Side-chain replacements in an antibody Fv against a Pseudomonas DUF2511 protein

The target was a DUF2511 domain-containing protein from Pseudomonas, or possibly one domain of it: MLKEMVGTGLLLAAFALVGCSGQDEGKEVSAKDFGDDWPFTVSSVQLFCEPNPPKAFMKAPDGSFYALNASAKRFAQQRGWLEVKRVLKPSRWIEGVPADYLTISQQAIELCPQS

The starting Fv had these chains: VH: EVQLQQSGPELVKPGASVKMSCKASGYYFTNYIMHWVKQKPGQGLEWIGYIDPDYGTTKYNEKFKGKATLTSDKSSSTAYMELSSLTSEDSAVYYCARGATGAYWGQGTLVTVSA VL: DIVMTQSPATLSVTPGDRVSLSCRASQSVSNNLHWYRQKSHESPRLLIKYASERMSGIPSRFSGSGSGSDFTLSINSVEPEDVGVYYCQNNVLLKLTFGSGTKLEIK

The predicted pose of the binder on its target:
Amino acid sequence: MLKEMVGTGLLLAAFALVGCSGQDEGKEVSAKDFGDDWPFTVSSVQLFCEPNPPKAFMKAPDGSFYALNASAKRFAQQRGWLEVKRVLKPSRWIEGVPADYLTISQQAIELCPQS
Amino acid sequence: EVQLQQSGPELVKPGASVKMSCKASGYYFTNYIMHWVKQKPGQGLEWIGYIDPDYGTTKYNEKFKGKATLTSDKSSSTAYMELSSLTSEDSAVYYCARGATGAYWGQGTLVTVSA
Amino acid sequence: DIVMTQSPATLSVTPGDRVSLSCRASQSVSNNLHWYRQKSHESPRLLIKYASERMSGIPSRFSGSGSGSDFTLSINSVEPEDVGVYYCQNNVLLKLTFGSGTKLEIK
């Protein structure tokens, strides 16, 4: 009868949580590449795509995640993804409208296979 | 597999309007923008605009504002372009192309404007 | 507006030749530069996206290089099936801007 030799067995459950070490670094995009057309109130984000269906999302510097497309918004509650409007600047072109982030969303969805 | 099937050729008179279609299959229609591109015989490619079928929002090349109107129908996964006040300068092949880079193209719709 | 200048306008080569097609943007597009080939009576086909990423199914003889405003498409051994018009395109702010094209012909 072997004693429990791996007290880290609970850490292996936390290792599923530590899949953060296997957490993919997303595609970095930053304000410097977009100039005045950068849509977010943060200076950089990491882009991701979860397939089936393709769910575009991003990670802000504070560790928060935001949904970027229709499919991601449908899964946002289950994934803990926030509404992107929380980090959008106002539009430079249309008063009362948030900045357009479609370029970013379209880049993120290309990270899924089949793009 | 991603497919974009465009409507058949159109022979129309000057001053008339024409509406063509681009039916999408093999992907989530609302996740990707749809571009429209003009090519006159023996000439290069000219961007007309795009539609984001998620929100129905559009962006146009200034040259085509008032000439082209882009719409889409989520229920049929179909994008449309209407050209108004046709002249001989509108005689061309018109393509739809999906996604940020324009990675997937329809087969084109030939429009011939003839008195 | 960003102007895309392609050179040469026409390139006549013998099968097996190594060729380079040039695309210059009037201002930096970072890596938002893409290459297409259009064969006669066909839709354009994306060959290279984001300056250097070869699309699936594109032969390894095709490669792209450059960044910013100067880009090159290389074909290291031209085959007869490679005839067509090659366009560069930038998609900055999702506006598709095409160069005037380089026609590749086989002698």

In the starting model, the heavy chain lay against a target helix carrying Leu102, Gln106 and Ile109, and extended to Pro53, Pro54 and a polar patch of Asn69, Ser71 and Lys73. The light chain met the same helix as far along as Glu110, and also touched target Asp37. All structures and binding changes here were computed, and none was checked by experiment. Numbering is sequential along each chain and follows no antibody scheme.

Heavy-chain A100V was predicted to hinder binding severely relative to the starting Fv. Valine kept the alanine's CDR-H3 contact with target Gln106 and added a backbone hydrogen bond to Glu110, but light-chain Tyr50 lost both its packing and its hydrogen bond with that glutamate. Branching so close to the backbone may have suited this spot poorly.

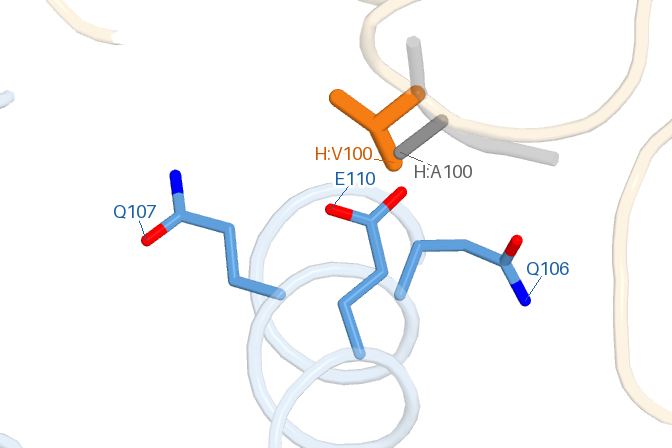
Heavy-chain A100V is shown with the old side chain gray, the new one orange, and target Gln106, Gln107 and Glu110 blue. Dashes in these pictures mark polar contacts in a single prediction; some don't hold up in repeat predictions, and the text doesn't count them.

With heavy-chain G99Y, the Fv was expected to bind far less strongly. The CDR-H3 glycine had only grazed target Gln106, and the ring did no more than graze Gln106 and Glu110. Heavy-chain Ile33 lost its contact with target Leu102 and its backbone hydrogen bond to Gln106. New polar contacts elsewhere, including a salt bridge from heavy-chain Asp54 to target Lys73, apparently could not compensate.

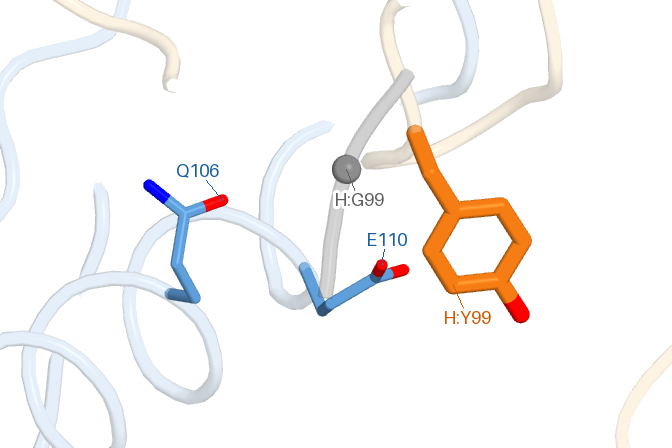
Heavy-chain G99Y is shown beside target Gln106 and Glu110.

The heavy-chain G99P mutant's predicted engagement faded sharply. It could not be placed reliably on the target, leaving no new contacts to examine. Since both proline and tyrosine fared badly, glycine probably gave the loop room or a backbone shape that it needed.

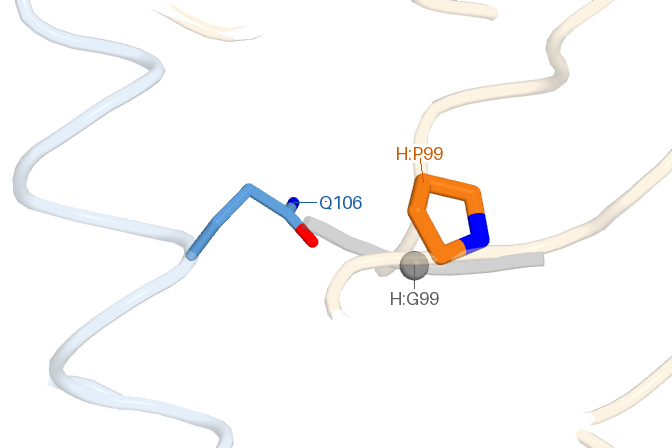
Heavy-chain G99P is shown beside target Gln106.

Light-chain L93G+L94R was predicted to hinder binding greatly. In CDR-L3, Leu93 had rested on target Asp37, and Leu94 on Leu102, Thr103 and Gln106. The mutant had no dependable binding position. Putting a charge against target Leu102 was a plausible cause, but neither replacement was tried alone.

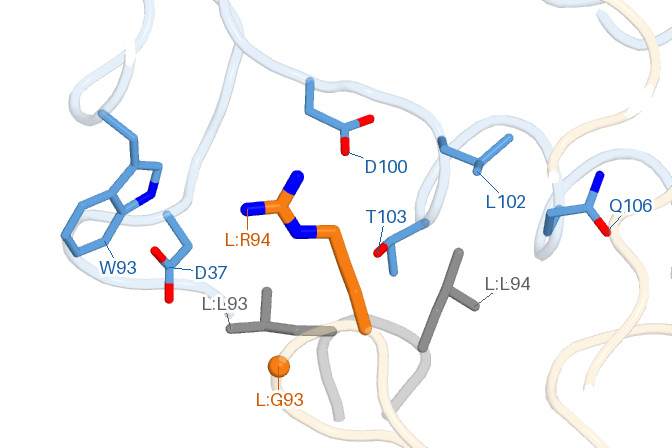
Light-chain L93G+L94R is laid onto the earlier design's pose, near target Asp37, Leu102, Thr103 and Gln106.

Given light-chain N32Y+L93N, the Fv was expected to bind more strongly, and this mutant replaced the start as the running best. In CDR-L1, Asn32 had scarcely reached target Gln107, whereas tyrosine lay against Phe34 and Gln107 and hydrogen-bonded to the latter. Light-chain Asn93 made a hydrogen bond to target Asp37, an amide being a more natural partner for a carboxylate than leucine. Heavy-chain Tyr32 also picked up target Pro54, and light-chain Ser30 met target Asp33, though heavy-chain Tyr55 lost its bond to Lys73. Either replacement, or both, could have supplied the gain.

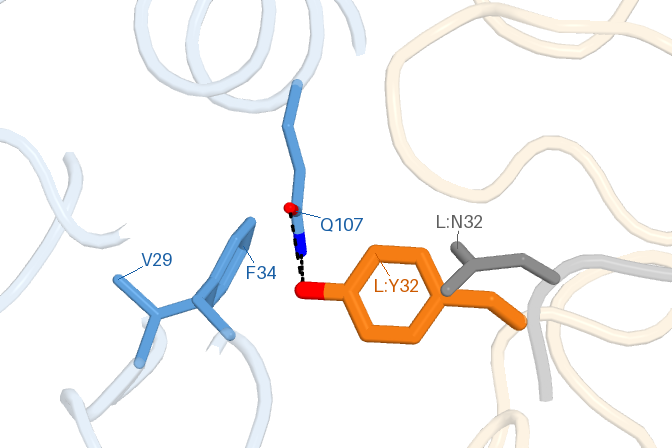
Light-chain N32Y is shown with target Val29, Phe34 and Gln107.

For heavy-chain Y32K + light-chain Y32D, modelled engagement fell far below the running best. The heavy-chain ring had covered target Pro54 and Ile109, and the light-chain ring Phe34 and Gln107. With charges in their place, no convincing complex emerged, perhaps because those surfaces were largely nonpolar.

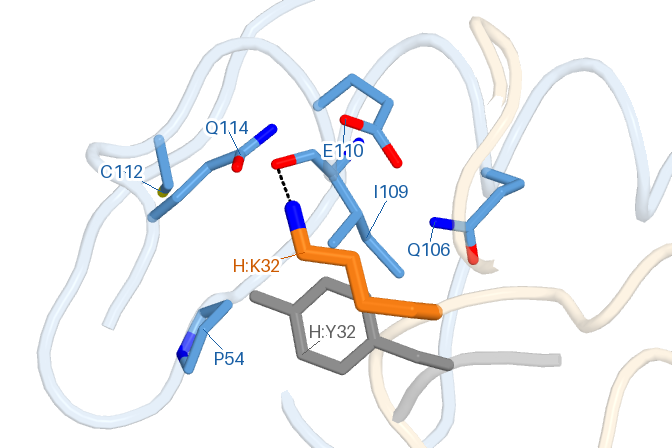
Heavy-chain Y32K is shown among target residues including Pro54, Gln106 and Ile109.

Light-chain Y32D alone was predicted to hinder binding severely. The short aspartate made no lasting target contact where the ring had met Phe34 and Gln107, and light-chain Ser30 and Asn93 let go of target Asp33 and Asp37. New heavy-chain hydrogen bonds did not make up for this. The result suggested that the ring mattered, although repulsion from the target's aspartates could also have contributed.

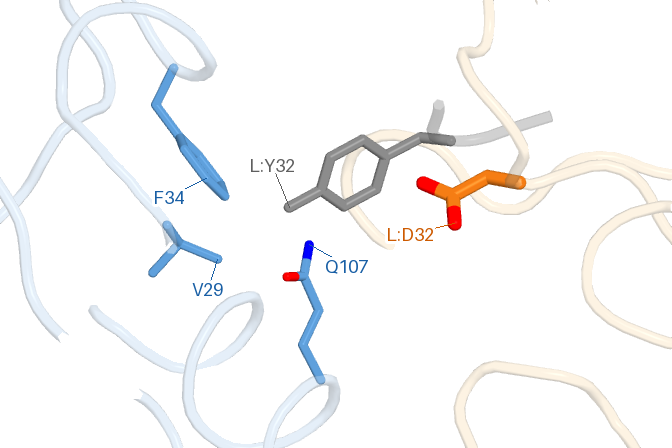
Light-chain Y32D is shown with target Val29, Phe34 and Gln107.

With heavy-chain N31M+A100H, the Fv was expected to bind far less strongly. In CDR-H1, Asn31 had hydrogen-bonded to target Ser71 and touched Ile109, while Ala100 sat against target Gln106. The mutant's placement was too uncertain to interpret. Methionine lacks the amide's hydrogen-bonding groups, but its effect could not be separated from the histidine's.

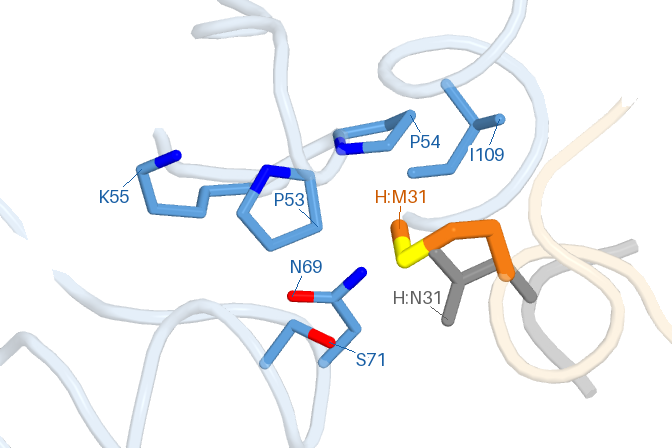
Heavy-chain N31M is shown near target Pro54, Asn69, Ser71 and Ile109.

The heavy-chain D52W mutant's computed engagement dropped steeply. Both side chains at this CDR-H2 position leaned on target Leu102, and heavy-chain Asn31 even gained a contact with target Pro54. The contacts did not explain the loss.

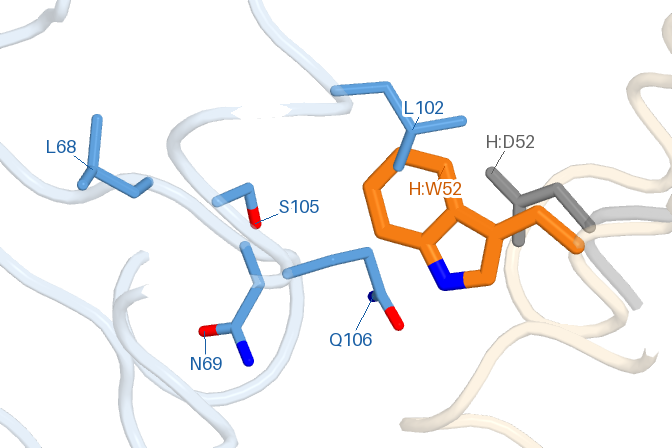
Heavy-chain D52W is shown near target Leu68, Leu102, Ser105 and Gln106.

Heavy-chain D54Q was predicted to help binding and was carried into the running best. The CDR-H2 aspartate had only brushed target Ala70, while glutamine settled against it. Being longer and uncharged, it probably reached the alanine's methyl group without the cost of shielding a carboxylate from water.

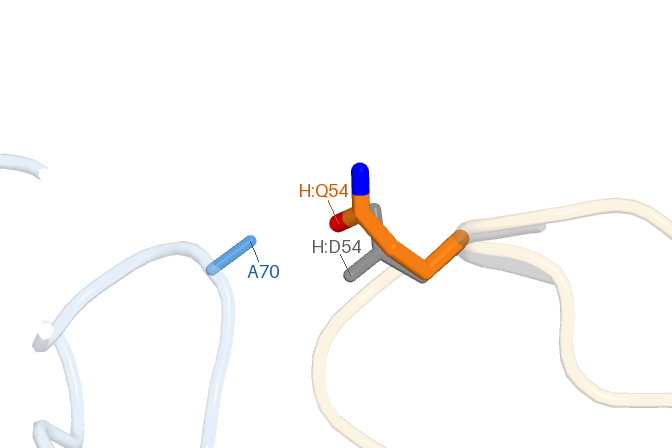
Heavy-chain D54Q is shown beside target Ala70.

Given heavy-chain R98Y, the Fv was expected to bind much less strongly. The arginine, at the base of CDR-H3, had hydrogen-bonded to target Gln114, and the mutant gave no trustworthy arrangement on the target. Tyrosine may have lacked the reach for that bond or disturbed the loop's support.

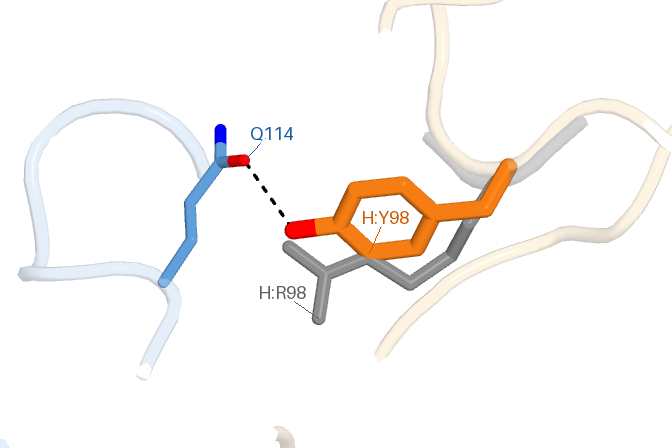
Heavy-chain R98Y is shown beside target Gln114.

The heavy-chain N31E mutant's predicted engagement intensified, making it the running best. Glutamate kept the hydrogen bond to target Ser71 and the backbone bond to Gln106. It gave up the asparagine's Ile109 contact and its bond to the Pro54 backbone, but rested on Pro54 and added bonds to Asn69 and the Ser71 backbone. A carboxylate plausibly suited this spot at the start of a target helix, where backbone NH groups tend to lack partners.

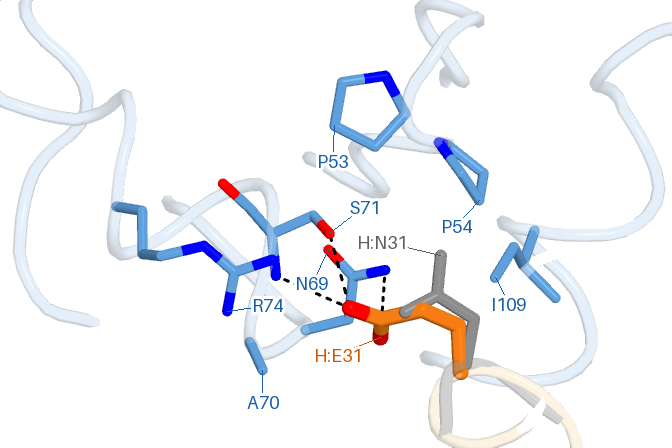
Heavy-chain N31E is shown near target Pro54, Asn69, Ser71 and Arg74.

Heavy-chain E31N + light-chain S30Y was predicted to hinder binding. The restored asparagine lost the bonds to target Asn69 and the Ser71 backbone. The tyrosine spread over target Asp33, Phe34 and Gly35 but lacked the serine's hydrogen bond to Asp33. Heavy-chain Thr101 also lost its bonds to target Glu110, and heavy-chain Ile33 its contact with Leu102. Undoing the previous gain could account for the decline, so the tyrosine's own effect remained unclear.

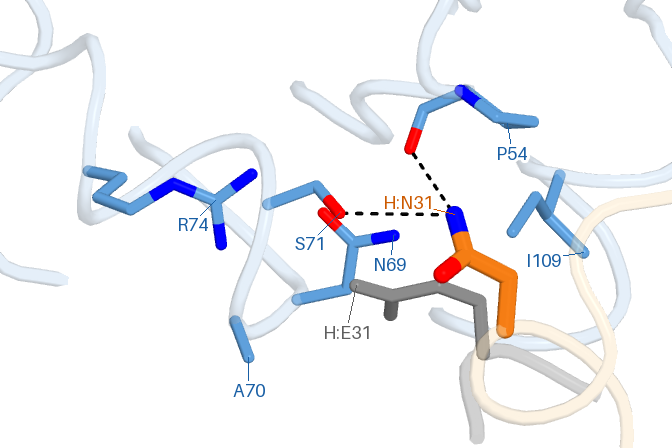
Heavy-chain E31N is shown near target Pro54, Asn69, Ser71 and Ile109.

With heavy-chain A100Y, the Fv was expected to bind about as strongly, and the running best kept its alanine. Where alanine had touched only target Gln106, tyrosine also covered Thr103, Gln107 and Glu110, hydrogen-bonding to Thr103 and, through its backbone, to Glu110. Light-chain Tyr50 gained a bond to target Lys27 but lost its Gln107 packing and Glu110 bond, and light-chain Asn93 lost its bond to Asp37. Gains and losses seemed to cancel. Neither bulk nor the broken Tyr50 bond could therefore have been the whole problem with valine here.

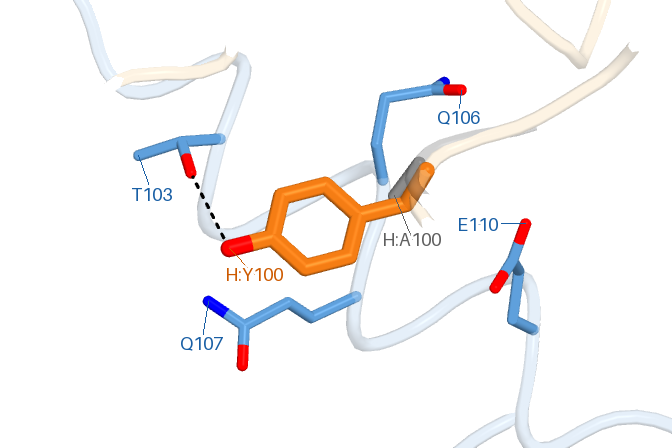
Heavy-chain A100Y is shown with target Thr103, Gln106, Gln107 and Glu110.

For heavy-chain Y28N + light-chain Y32L, modelled engagement faded sharply. Asparagine only skimmed target Pro53 and Pro54, where the ring had lain, and heavy-chain Tyr32 also slipped off Pro54. Leucine lost target Phe34 and hardly reached Gln107. Both replacements removed aromatic packing, so neither could be blamed alone.

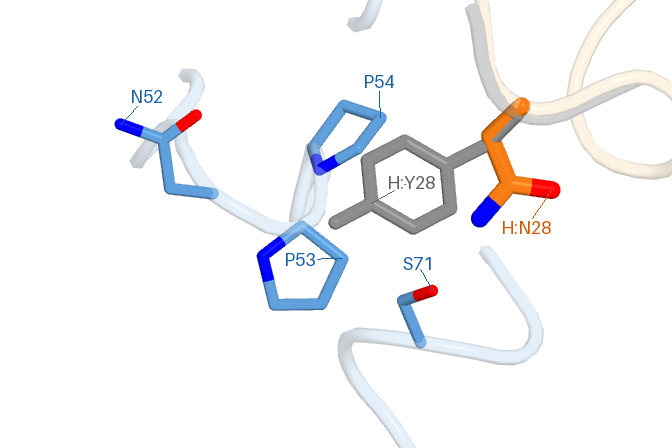
Heavy-chain Y28N is shown with target Asn52, Pro53, Pro54 and Ser71.

The best design overall combined heavy-chain N31E+D54Q with light-chain N32Y+L93N. Its interface was modelled with confidence, and it was predicted to bind far better than the start.

Its chains were: VH: EVQLQQSGPELVKPGASVKMSCKASGYYFTEYIMHWVKQKPGQGLEWIGYIDPQYGTTKYNEKFKGKATLTSDKSSSTAYMELSSLTSEDSAVYYCARGATGAYWGQGTLVTVSA VL: DIVMTQSPATLSVTPGDRVSLSCRASQSVSNYLHWYRQKSHESPRLLIKYASERMSGIPSRFSGSGSGSDFTLSINSVEPEDVGVYYCQNNVNLKLTFGSGTKLEIK

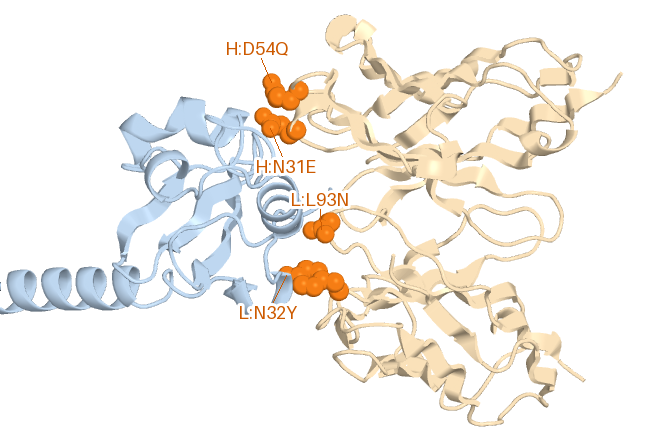
The final complex is shown with the target pale blue, the Fv pale orange and the side chains that differ from the start as orange spheres.

Taken together, the predictions favored a binder that held the target helix from Leu102 to Glu110 between both chains, using heavy-chain Ile33, Tyr50, Asp52, Ala100 and Thr101 with light-chain Tyr50 and Leu94. Around that core, they favored a carboxylate at heavy-chain 31 for target Asn69 and Ser71, a longer neutral side chain at heavy-chain 54 for Ala70, and tyrosine at light-chain 32 for Phe34 and Gln107. Paired replacements gave less direct support for rings at heavy-chain 28 and 32 over the target's prolines and Ile109, an amide at light-chain 93 facing Asp37, and a nonpolar residue at light-chain 94.

The predictions also favored keeping heavy-chain Arg98 and Gly99, and avoiding valine at heavy-chain 100, tryptophan at heavy-chain 52 and aspartate at light-chain 32. Extra rings near the central helix brought no predicted benefit, and the gains came from matching side chains to the patches around it.